# Fitting a minibinder to an Acetoanaerobium protein

The target is a copper amine oxidase-like N-terminal domain-containing protein from Acetoanaerobium, possibly just one domain of it. The site spans helices, strands and loops, mixing hydrophobic patches with acidic side chains.

Target sequence: MKKMIKVFTVGSLVLGMTSNIAMAGSVLTSDSAEQVNAKAGVIQDDSLKEEKISYMSFEGYVKEIESNNGYTSVIMTDGKSDEVIGQFNLKGDILVVNQDTATIQALDKIEKGQKIRGFYRKDMPMILIYPPVINPEFIMISSEDTKNFVKHSYFDESLTSIDNNLKLNISDSSVLIDKHGKSVDIEKLKNKDLVVVYDVSTKSIPAQTNPKQVIMLEKDADEMPVKDEALEKIIDSGYMANGVNMIPLKQVADHFGYETSWDNSTKTATLRKENSSFTVTIGQQMYGYNKSLQKFEVSPEIKDARTYVPESILELLQK

The starting binder has 64 residues in two helices: SSRIEQLMRLLPHMFRVYVRNLYRELKKLARRGGSEEEFEEAVREQGEAFREFLEKLIEHLRRL

This is the structural model for those sequences.
Amino acid sequence: MKKMIKVFTVGSLVLGMTSNIAMAGSVLTSDSAEQVNAKAGVIQDDSLKEEKISYMSFEGYVKEIESNNGYTSVIMTDGKSDEVIGQFNLKGDILVVNQDTATIQALDKIEKGQKIRGFYRKDMPMILIYPPVINPEFIMISSEDTKNFVKHSYFDESLTSIDNNLKLNISDSSVLIDKHGKSVDIEKLKNKDLVVVYDVSTKSIPAQTNPKQVIMLEKDADEMPVKDEALEKIIDSGYMANGVNMIPLKQVADHFGYETSWDNSTKTATLRKENSSFTVTIGQQMYGYNKSLQKFEVSPEIKDARTYVPESILELLQK
Amino acid sequence: SSRIEQLMRLLPHMFRVYVRNLYRELKKLARRGGSEEEFEEAVREQGEAFREFLEKLIEHLRRL
Repeated sequence: MKKMIKVFTVGSLVLGMTSNIAMAGSVLTSDSAEQVNAKAGVIQDDSLKEEKISYMSFEGYVKEIESNNGYTSVIMTDGKSDEVIGQFNLKGDILVVNQDTATIQALDKIEKGQKIRGFYRKDMPMILIYPPVINPEFIMISSEDTKNFVKHSYFDESLTSIDNNLKLNISDSSVLIDKHGKSVDIEKLKNKDLVVVYDVSTKSIPAQTNPKQVIMLEKDADEMPVKDEALEKIIDSGYMANGVNMIPLKQVADHFGYETSWDNSTKTATLRKENSSFTVTIGQQMYGYNKSLQKFEVSPEIKDARTYVPESILELLQK
Repeated sequence: SSRIEQLMRLLPHMFRVYVRNLYRELKKLARRGGSEEEFEEAVREQGEAFREFLEKLIEHLRRL
């Protein structure tokens, strides 16, 4: 009883936030969305617009940049103090867009003091820490005096944003790319989540622009969910550490056809499959993927004679 | 206000992370017949992780 009373005090905080879970967790139920829309006529349009947008963004000012073998960490501030507000972990092939010029640039051209904005999926795995650590799919940089605007929204068949604030008039001067920086046809932009870079627009409703650049946001076909009950059981056999689901390394490696070896003197597991390899060391957040360094959210651990790693390794194991 | 909006948008995302983490722990315990004490510990540990996130977020919001 006394332990349950303490748990209920913390559980009351969690239960007090359960109504927020219902609102956030209802994204996949059409009946719940319809009921909300019917009752909240004034506010319904904003809720529907948010449901169609599958990406979020986070922005700050570059304080520190650390690059290690195809891995770049960017420490950010709010631009008013040296207080750290967040961190980006960037893969070496990440798309980098310069907002000032509406062009793609090299990752190693990012400089201290620049404004940086990272775009990531709403369902991206994260750990429960503050300041946040985010793994964006692409980034945008700018100066304080940039003349270009950025609009992130869902755009319909007519290339009009869902909030009816911007309509795109695409021309041959418009650069159309996906989140990997590859050219896309204008037809691919319809009914899509887009990031639009533009310098001028009309004063009409919707405002109309010939954009400088359009970035199409679409989940890659190989990222589409495939039901895999065996993998789900392995994931569910894990445990939580510091807000991160820790999964059994050997079992997931076996599932994807990797051969594993263990070096007890270095506490290091090596996974190999054709032209792919991993090197994972107990107590070290840095790990090897092929010839590049990657970073776990939580260091690998041994539990019950098994090596456990963050679930995030699945993003690379599935390749 | 832009920073406030950014921080406030982070909150629903992190709450979903918390709920997913708690769901996995409780499901695991239910499948293997966990004790009342094990369920209580799981709820406490996950709740404390989220409370710590909230406290730091609120401290930042107060400094804006």

Every structure and outcome here is computed, and nothing is measured. Each variant adds script-chosen binder mutations to the working design, meaning the best design so far.

## The central loop and its surroundings

The first variant combines p.Phe15Tyr and p.Ala49Gln, at residues that only graze target Ile21 and Leu128, respectively. Predicted affinity is essentially unchanged, so the starting design stays. Binder Gln49 now rests against Leu128 in the target's central loop, but binder Val17 loses that contact, perhaps an even trade.

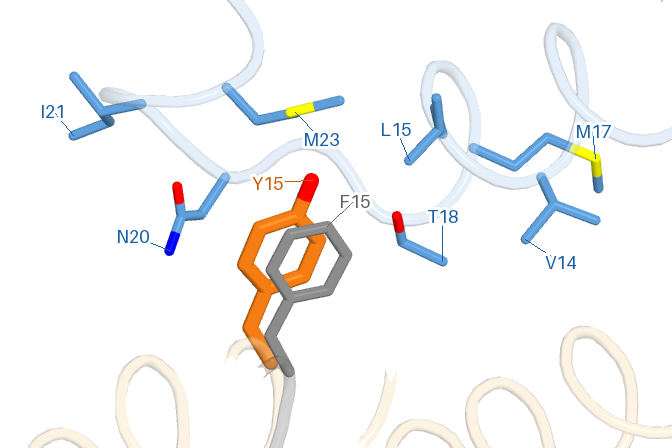
The p.Phe15Tyr site, with the old side chain gray, the new one orange, and target residues including Leu15, Thr18 and Ile21 blue. In every panel, a dashed line is a polar contact in that particular model; some don't hold up in repeat predictions, and the text doesn't count them.

Next come p.Gln6Asn, p.Val17Asp and p.Leu54Ile. Binder Gln6 touches target Phe58 and hydrogen-bonds to the Glu59 backbone, binder Val17 meets target Met126 and Leu128, and binder Leu54 has no steady partner. The predicted loss is large, and no reliable pose emerges. Placing a charge against hydrophobic residues is a plausible cause, as is shortening the glutamine.

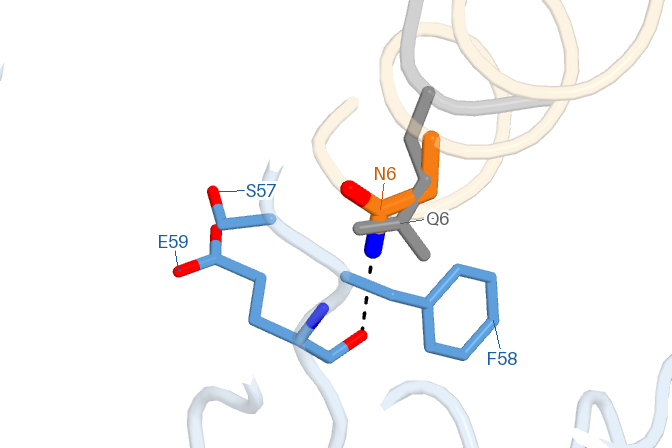
Mutation p.Gln6Asn beside target Ser57, Phe58 and Glu59.

Among p.Leu11Phe, p.Arg24Gln and p.Phe50Gly, only the arginine has substantial contacts, touching target Asn245 and forming a salt bridge with Glu311. This variant is predicted to bind far worse, and its placement is uncertain. Glutamine cannot make the salt bridge, and glycine may destabilize the second helix.

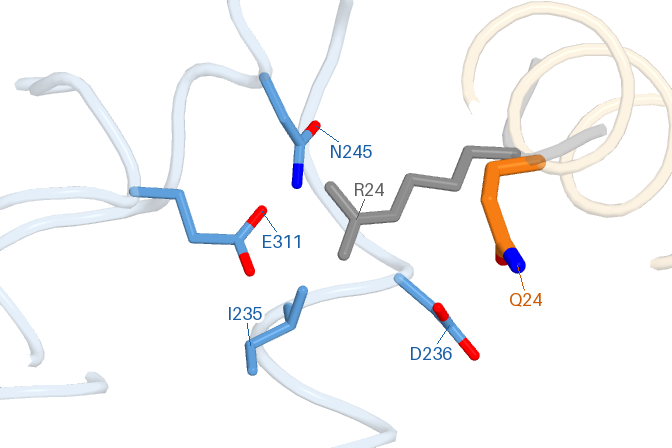
Mutation p.Arg24Gln, overlaid on the earlier pose, near target Asn245 and Glu311.

## Along the binder's second helix

Mutations p.Glu36Asp, p.Glu40Asp and p.Arg63Pro replace residues that meet target Met4, Val7 and Glu83, respectively. The predicted effect is negative. None of the replacements holds a steady contact: the aspartates may be too short, and proline gives up a salt bridge.

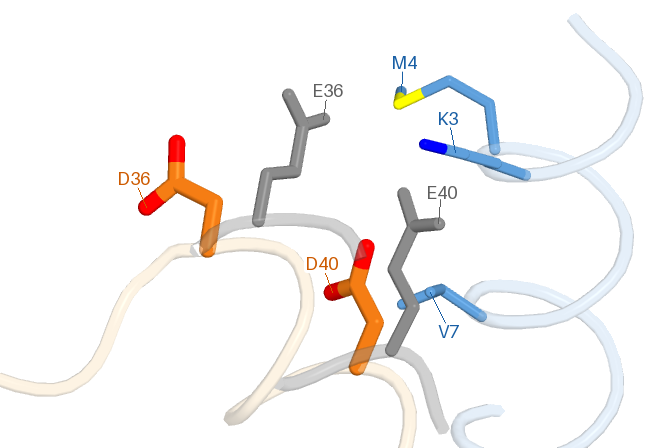
Mutations p.Glu36Asp and p.Glu40Asp with target Lys3, Met4 and Val7.

In another variant, p.Leu7Trp and p.Leu57Ala alter neighbors of target Tyr130, p.Glu25Leu a neighbor of target Met240, and p.Arg63Tyr the partner of target Glu83. Predicted affinity decreases. The pose shifts, keeping the Tyr130 and Met240 contacts, while the salt bridge to Glu83 disappears, which may contribute.

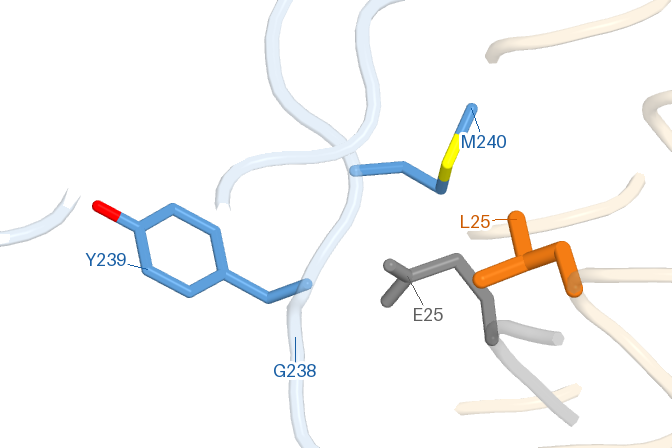
Mutation p.Glu25Leu beside target Gly238, Tyr239 and Met240.

The pair p.Glu25Arg and p.Phe53Arg changes that same neighbor of target Met240 and a ring lying against target Ile129 and Tyr130. The result is a predicted loss. In a shifted pose, binder Arg25 still touches target Met240, but binder Arg53 turns to target Leu128 and the Asn242 backbone. The patch it leaves probably suits an aromatic ring better than a charge.

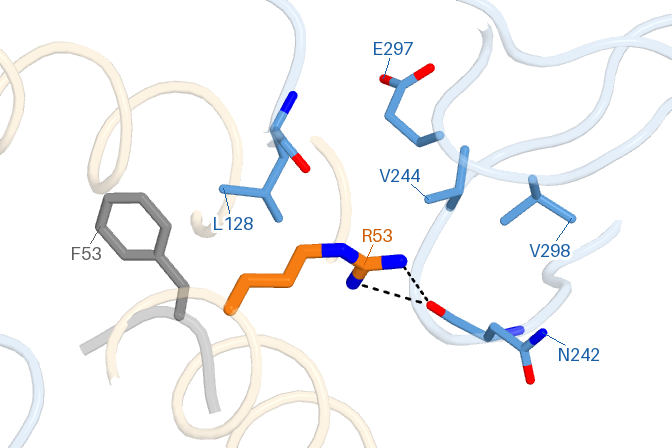
Mutation p.Phe53Arg near target Leu128 and Asn242, with the old binder overlaid on the new pose.

## The acidic edges

The next mutations are p.Arg3Met, p.Lys28Arg and p.Arg63Lys. Binder Arg3 touches target Asp78 and bonds to the Glu59 backbone, binder Lys28 bonds to the target Gly238 backbone, and binder Arg63 pairs with target Glu83. Predicted affinity increases, and this becomes the working design.

Binder Met3 lies against target Asp78 and Ile85, while binder Lys63 keeps the salt bridge. With its broad guanidinium group, binder Arg28 hydrogen-bonds to target Asn245 and the backbones of Ile235, Asp236 and Gly238. Either the packing or the bonds could help, but no mutation is tested alone.

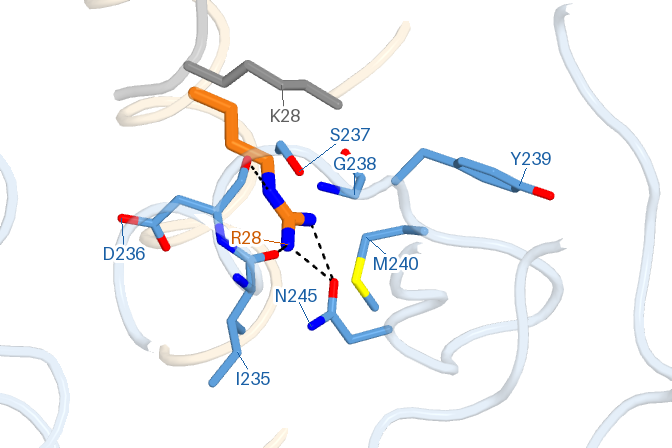
Mutation p.Lys28Arg among target Ile235, Asp236, Gly238 and Asn245.

With p.Pro12Ser and p.His60Lys, the outgoing proline has no steady partner, while the histidine hydrogen-bonds to target Asp78 and Tyr130 and touches Glu83 and Ile85. The predicted effect is positive, and both mutations are kept. Binder Lys60 forms salt bridges with target Asp78 and Glu83 and still touches Tyr130. A full positive charge probably suits this acidic pair, though removing proline may also steady the first helix.

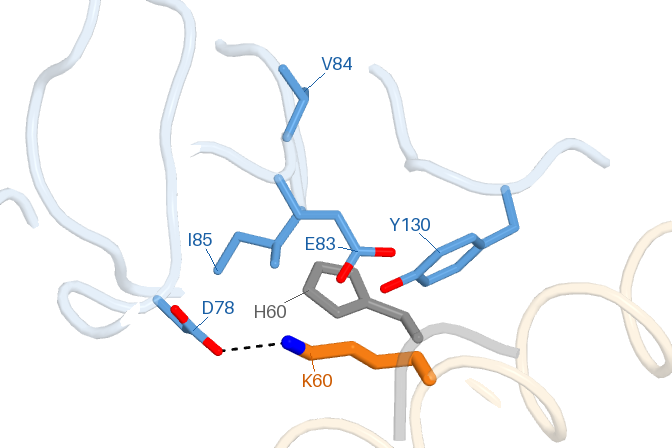
Mutation p.His60Lys with target Asp78, Glu83 and Tyr130.

## Along the binder's first helix

Mutations p.Met8Ile, p.Arg9Glu, p.Leu11Gly and p.Arg62Glu affect residues with almost no target contact; only binder Arg9 brushes target Met56 and Ser57. They bring a predicted gain and join the working design. The new residues are similarly detached, but the pose shifts: binder Met3, Phe15 and Val17 gain contacts with target Ile85, Gly16 and Leu128, respectively, while binder His13 loses hydrogen bonds. The benefit may be indirect, since the mutated residues' contacts do not explain it.

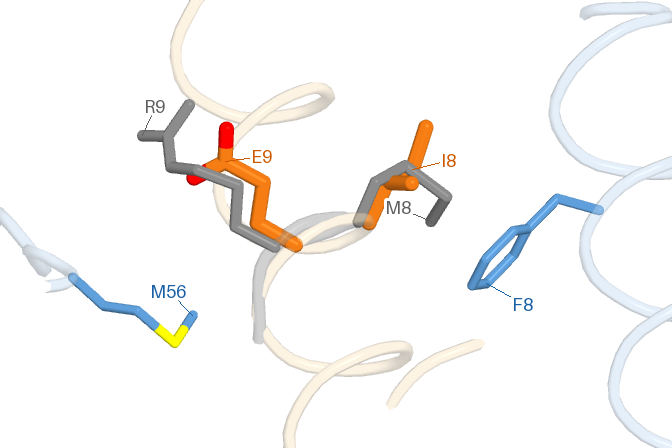
Mutations p.Arg9Glu and p.Met8Ile near target Phe8 and Met56, with the old binder overlaid on the new pose.

In p.Leu7Val, p.Tyr23Phe and p.Phe50Met, the best-connected outgoing residue is the tyrosine, which hydrogen-bonds to target Asn37 and touches Ala40. The variant is predicted to bind worse. Binder Phe23 and Met50 gain hydrophobic neighbors, while binder Val7 has no steady contact. The bond to target Asn37 is gone, but the contacts identify no clear cause.

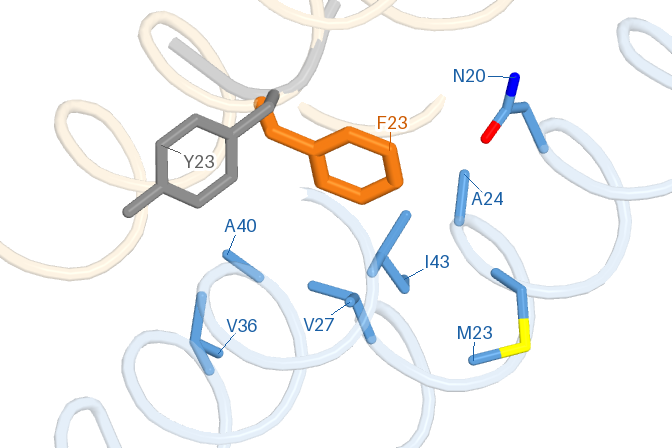
Mutation p.Tyr23Phe among target Met23, Ala24, Ala40 and Ile43.

Next are p.Ile8Val, at a position without steady contacts, p.Leu10Ile, against target Pro132, and p.Arg31Glu, at a salt bridge with target Asp236. Predicted affinity decreases. Binder Ile10 keeps its contact, but binder Glu31 disengages, plausibly repelled by the target's aspartate.

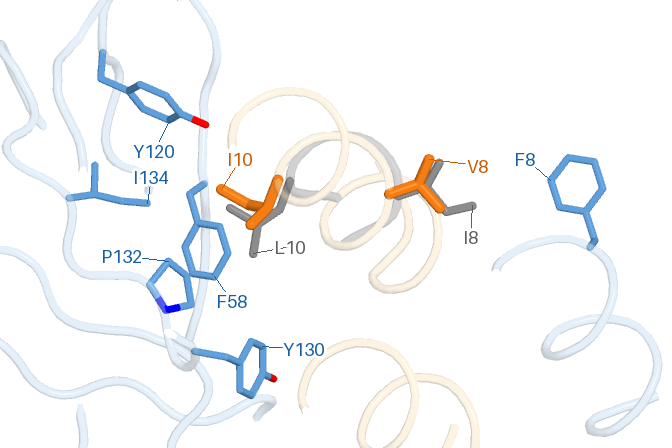
Mutations p.Leu10Ile and p.Ile8Val with target Phe8, Tyr120 and Pro132.

Another variant carries p.Asn21Tyr, p.Tyr23Val, p.Lys27Arg and p.Arg28Asn. Beforehand, binder Asn21 meets target Met240 and Gly243, binder Tyr23 and Lys27 bond to target Asn37, and binder Arg28 holds its network around target Gly238. The predicted effect is neutral, and the working design stays. Binder Tyr21 reaches target Leu128 and the Met126 backbone, perhaps offsetting the lost Asn37 bonds and the smaller network of binder Asn28.

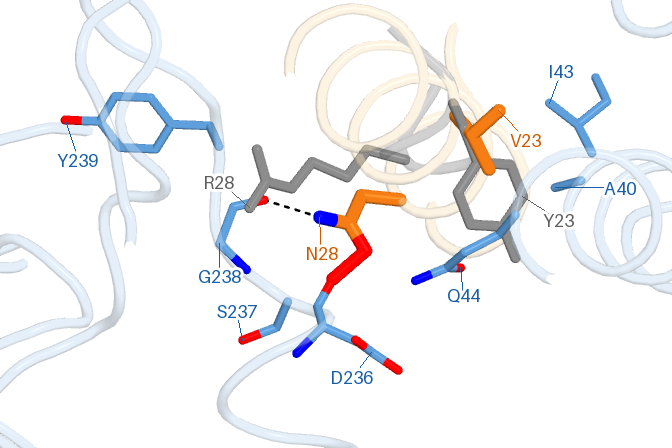
Mutations p.Arg28Asn and p.Tyr23Val with target Ala40, Ile43, Asp236 and Gly238.

## The hydrophobic center and its flanks

Mutations p.Arg24Tyr, p.Phe53Leu, p.Leu57Ile and p.Lys60Ala replace the partner of target Glu311 and a row of residues along target Tyr130, including the lysine paired with Asp78 and Glu83. A predicted loss follows. These salt bridges vanish, and binder Ile57 scarcely reaches target Tyr130, although binder Leu53 stays on the loop. Lost charge pairing and looser packing could both matter.

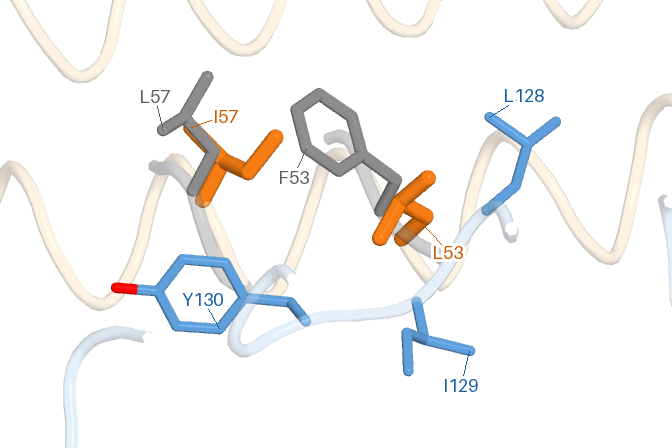
Mutations p.Phe53Leu and p.Leu57Ile beside target Leu128, Ile129 and Tyr130.

The pair p.Leu10Glu and p.Tyr18Trp replaces a leucine on target Pro132 and a tyrosine that touches target Leu128 and hydrogen-bonds to Asn20. The predicted effect is strongly negative. Binder Glu10 gains a bond to target Tyr120, while binder Trp18 loses the one to target Asn20. Moving a carboxylate from water into hydrophobic surroundings probably costs more than the new bond repays, though tryptophan may share the blame.

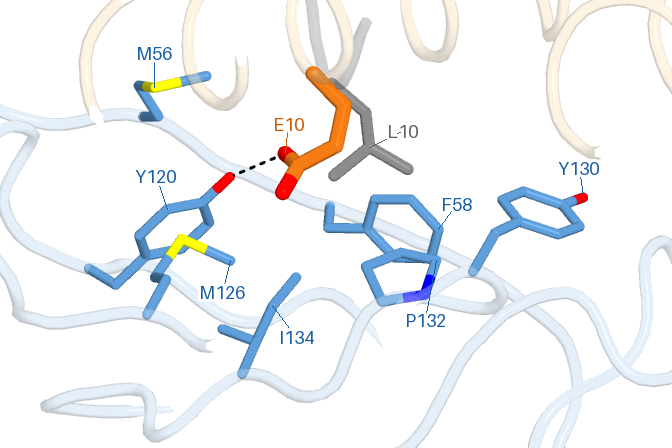
Mutation p.Leu10Glu among target Phe58, Tyr120 and Pro132.

Here p.Phe15Tyr, at a residue now resting on target Gly16, accompanies p.Arg28Val, at the network around target Gly238. Predicted affinity holds roughly level, and neither is adopted. Binder Val28 has no steady partner, while binder Tyr15 hydrogen-bonds to target Asn20 and the Gly16 backbone. Either the new contacts compensate, or the arginine matters less than its bonds suggest.

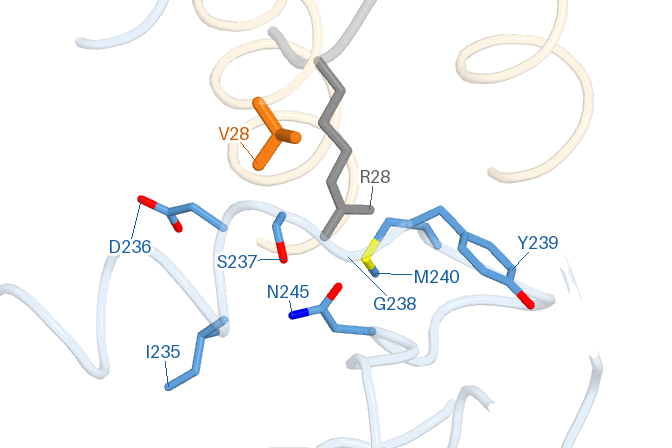
Mutation p.Arg28Val near target Asp236, Gly238 and Asn245.

Mutations p.Gln6Glu, p.Leu10Asn and p.Lys56Glu change residues that meet the target at Phe58 and Glu59, at Pro132, and at Tyr130, respectively. Predicted affinity decreases sharply, leaving no trustworthy pose. Likely causes include a polar group at binder position 10 and added negative charge near acidic target residues.

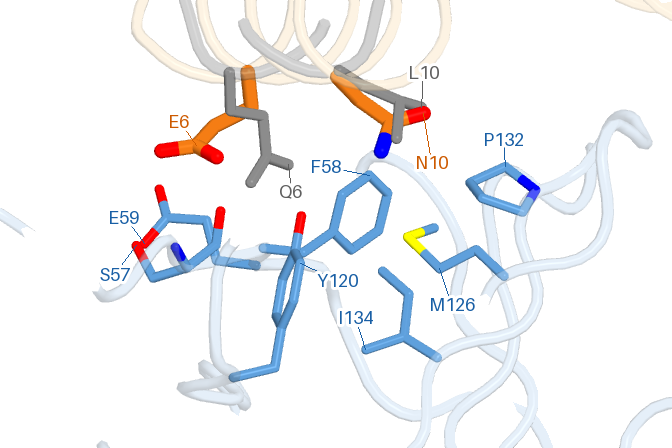
Mutations p.Gln6Glu and p.Leu10Asn with target Phe58, Glu59 and Pro132.

## The whole interface

The best design is predicted to bind far better than the start, with a confidently modelled interface. It carries p.Arg3Met, p.Met8Ile, p.Arg9Glu, p.Leu11Gly, p.Pro12Ser, p.Lys28Arg, p.His60Lys, p.Arg62Glu and p.Arg63Lys.

Final sequence: SSMIEQLIELGSHMFRVYVRNLYRELKRLARRGGSEEEFEEAVREQGEAFREFLEKLIEKLEKL

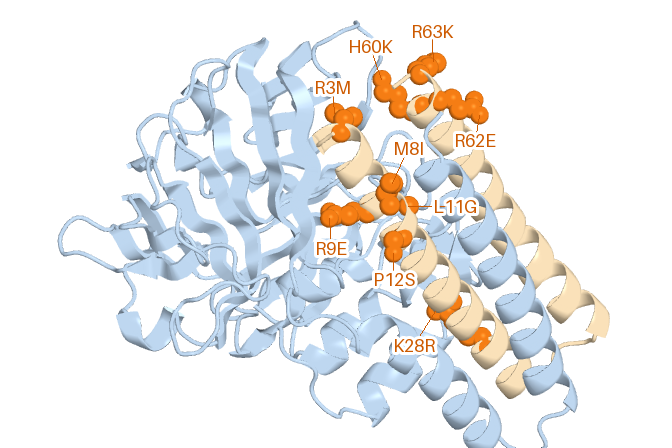
The final complex, with the target pale blue, the binder pale orange, and side chains that differ from the start as orange spheres.

Because mutations always come in groups, preferences at single positions are inferences. The predictions favor hydrophobic cover for the target loop from Met126 to Pro132, supplied by binder Leu10, Met14, Val17 and Leu57 and the aromatic Tyr18 and Phe53. Nearby, they favor keeping binder Gln6, whose neutral amide reaches the target Glu59 backbone.

At the edges, they favor long, positive side chains: binder Lys60 and Lys63 at the target's Asp78 and Glu83 patch, binder Arg24 at target Glu311, and binder Arg31 at target Asp236. Binder positions 15 and 28 appear more tolerant. The predictions argue against polar or charged residues at binder positions 10, 17 and 53, and against giving up those outer salt bridges.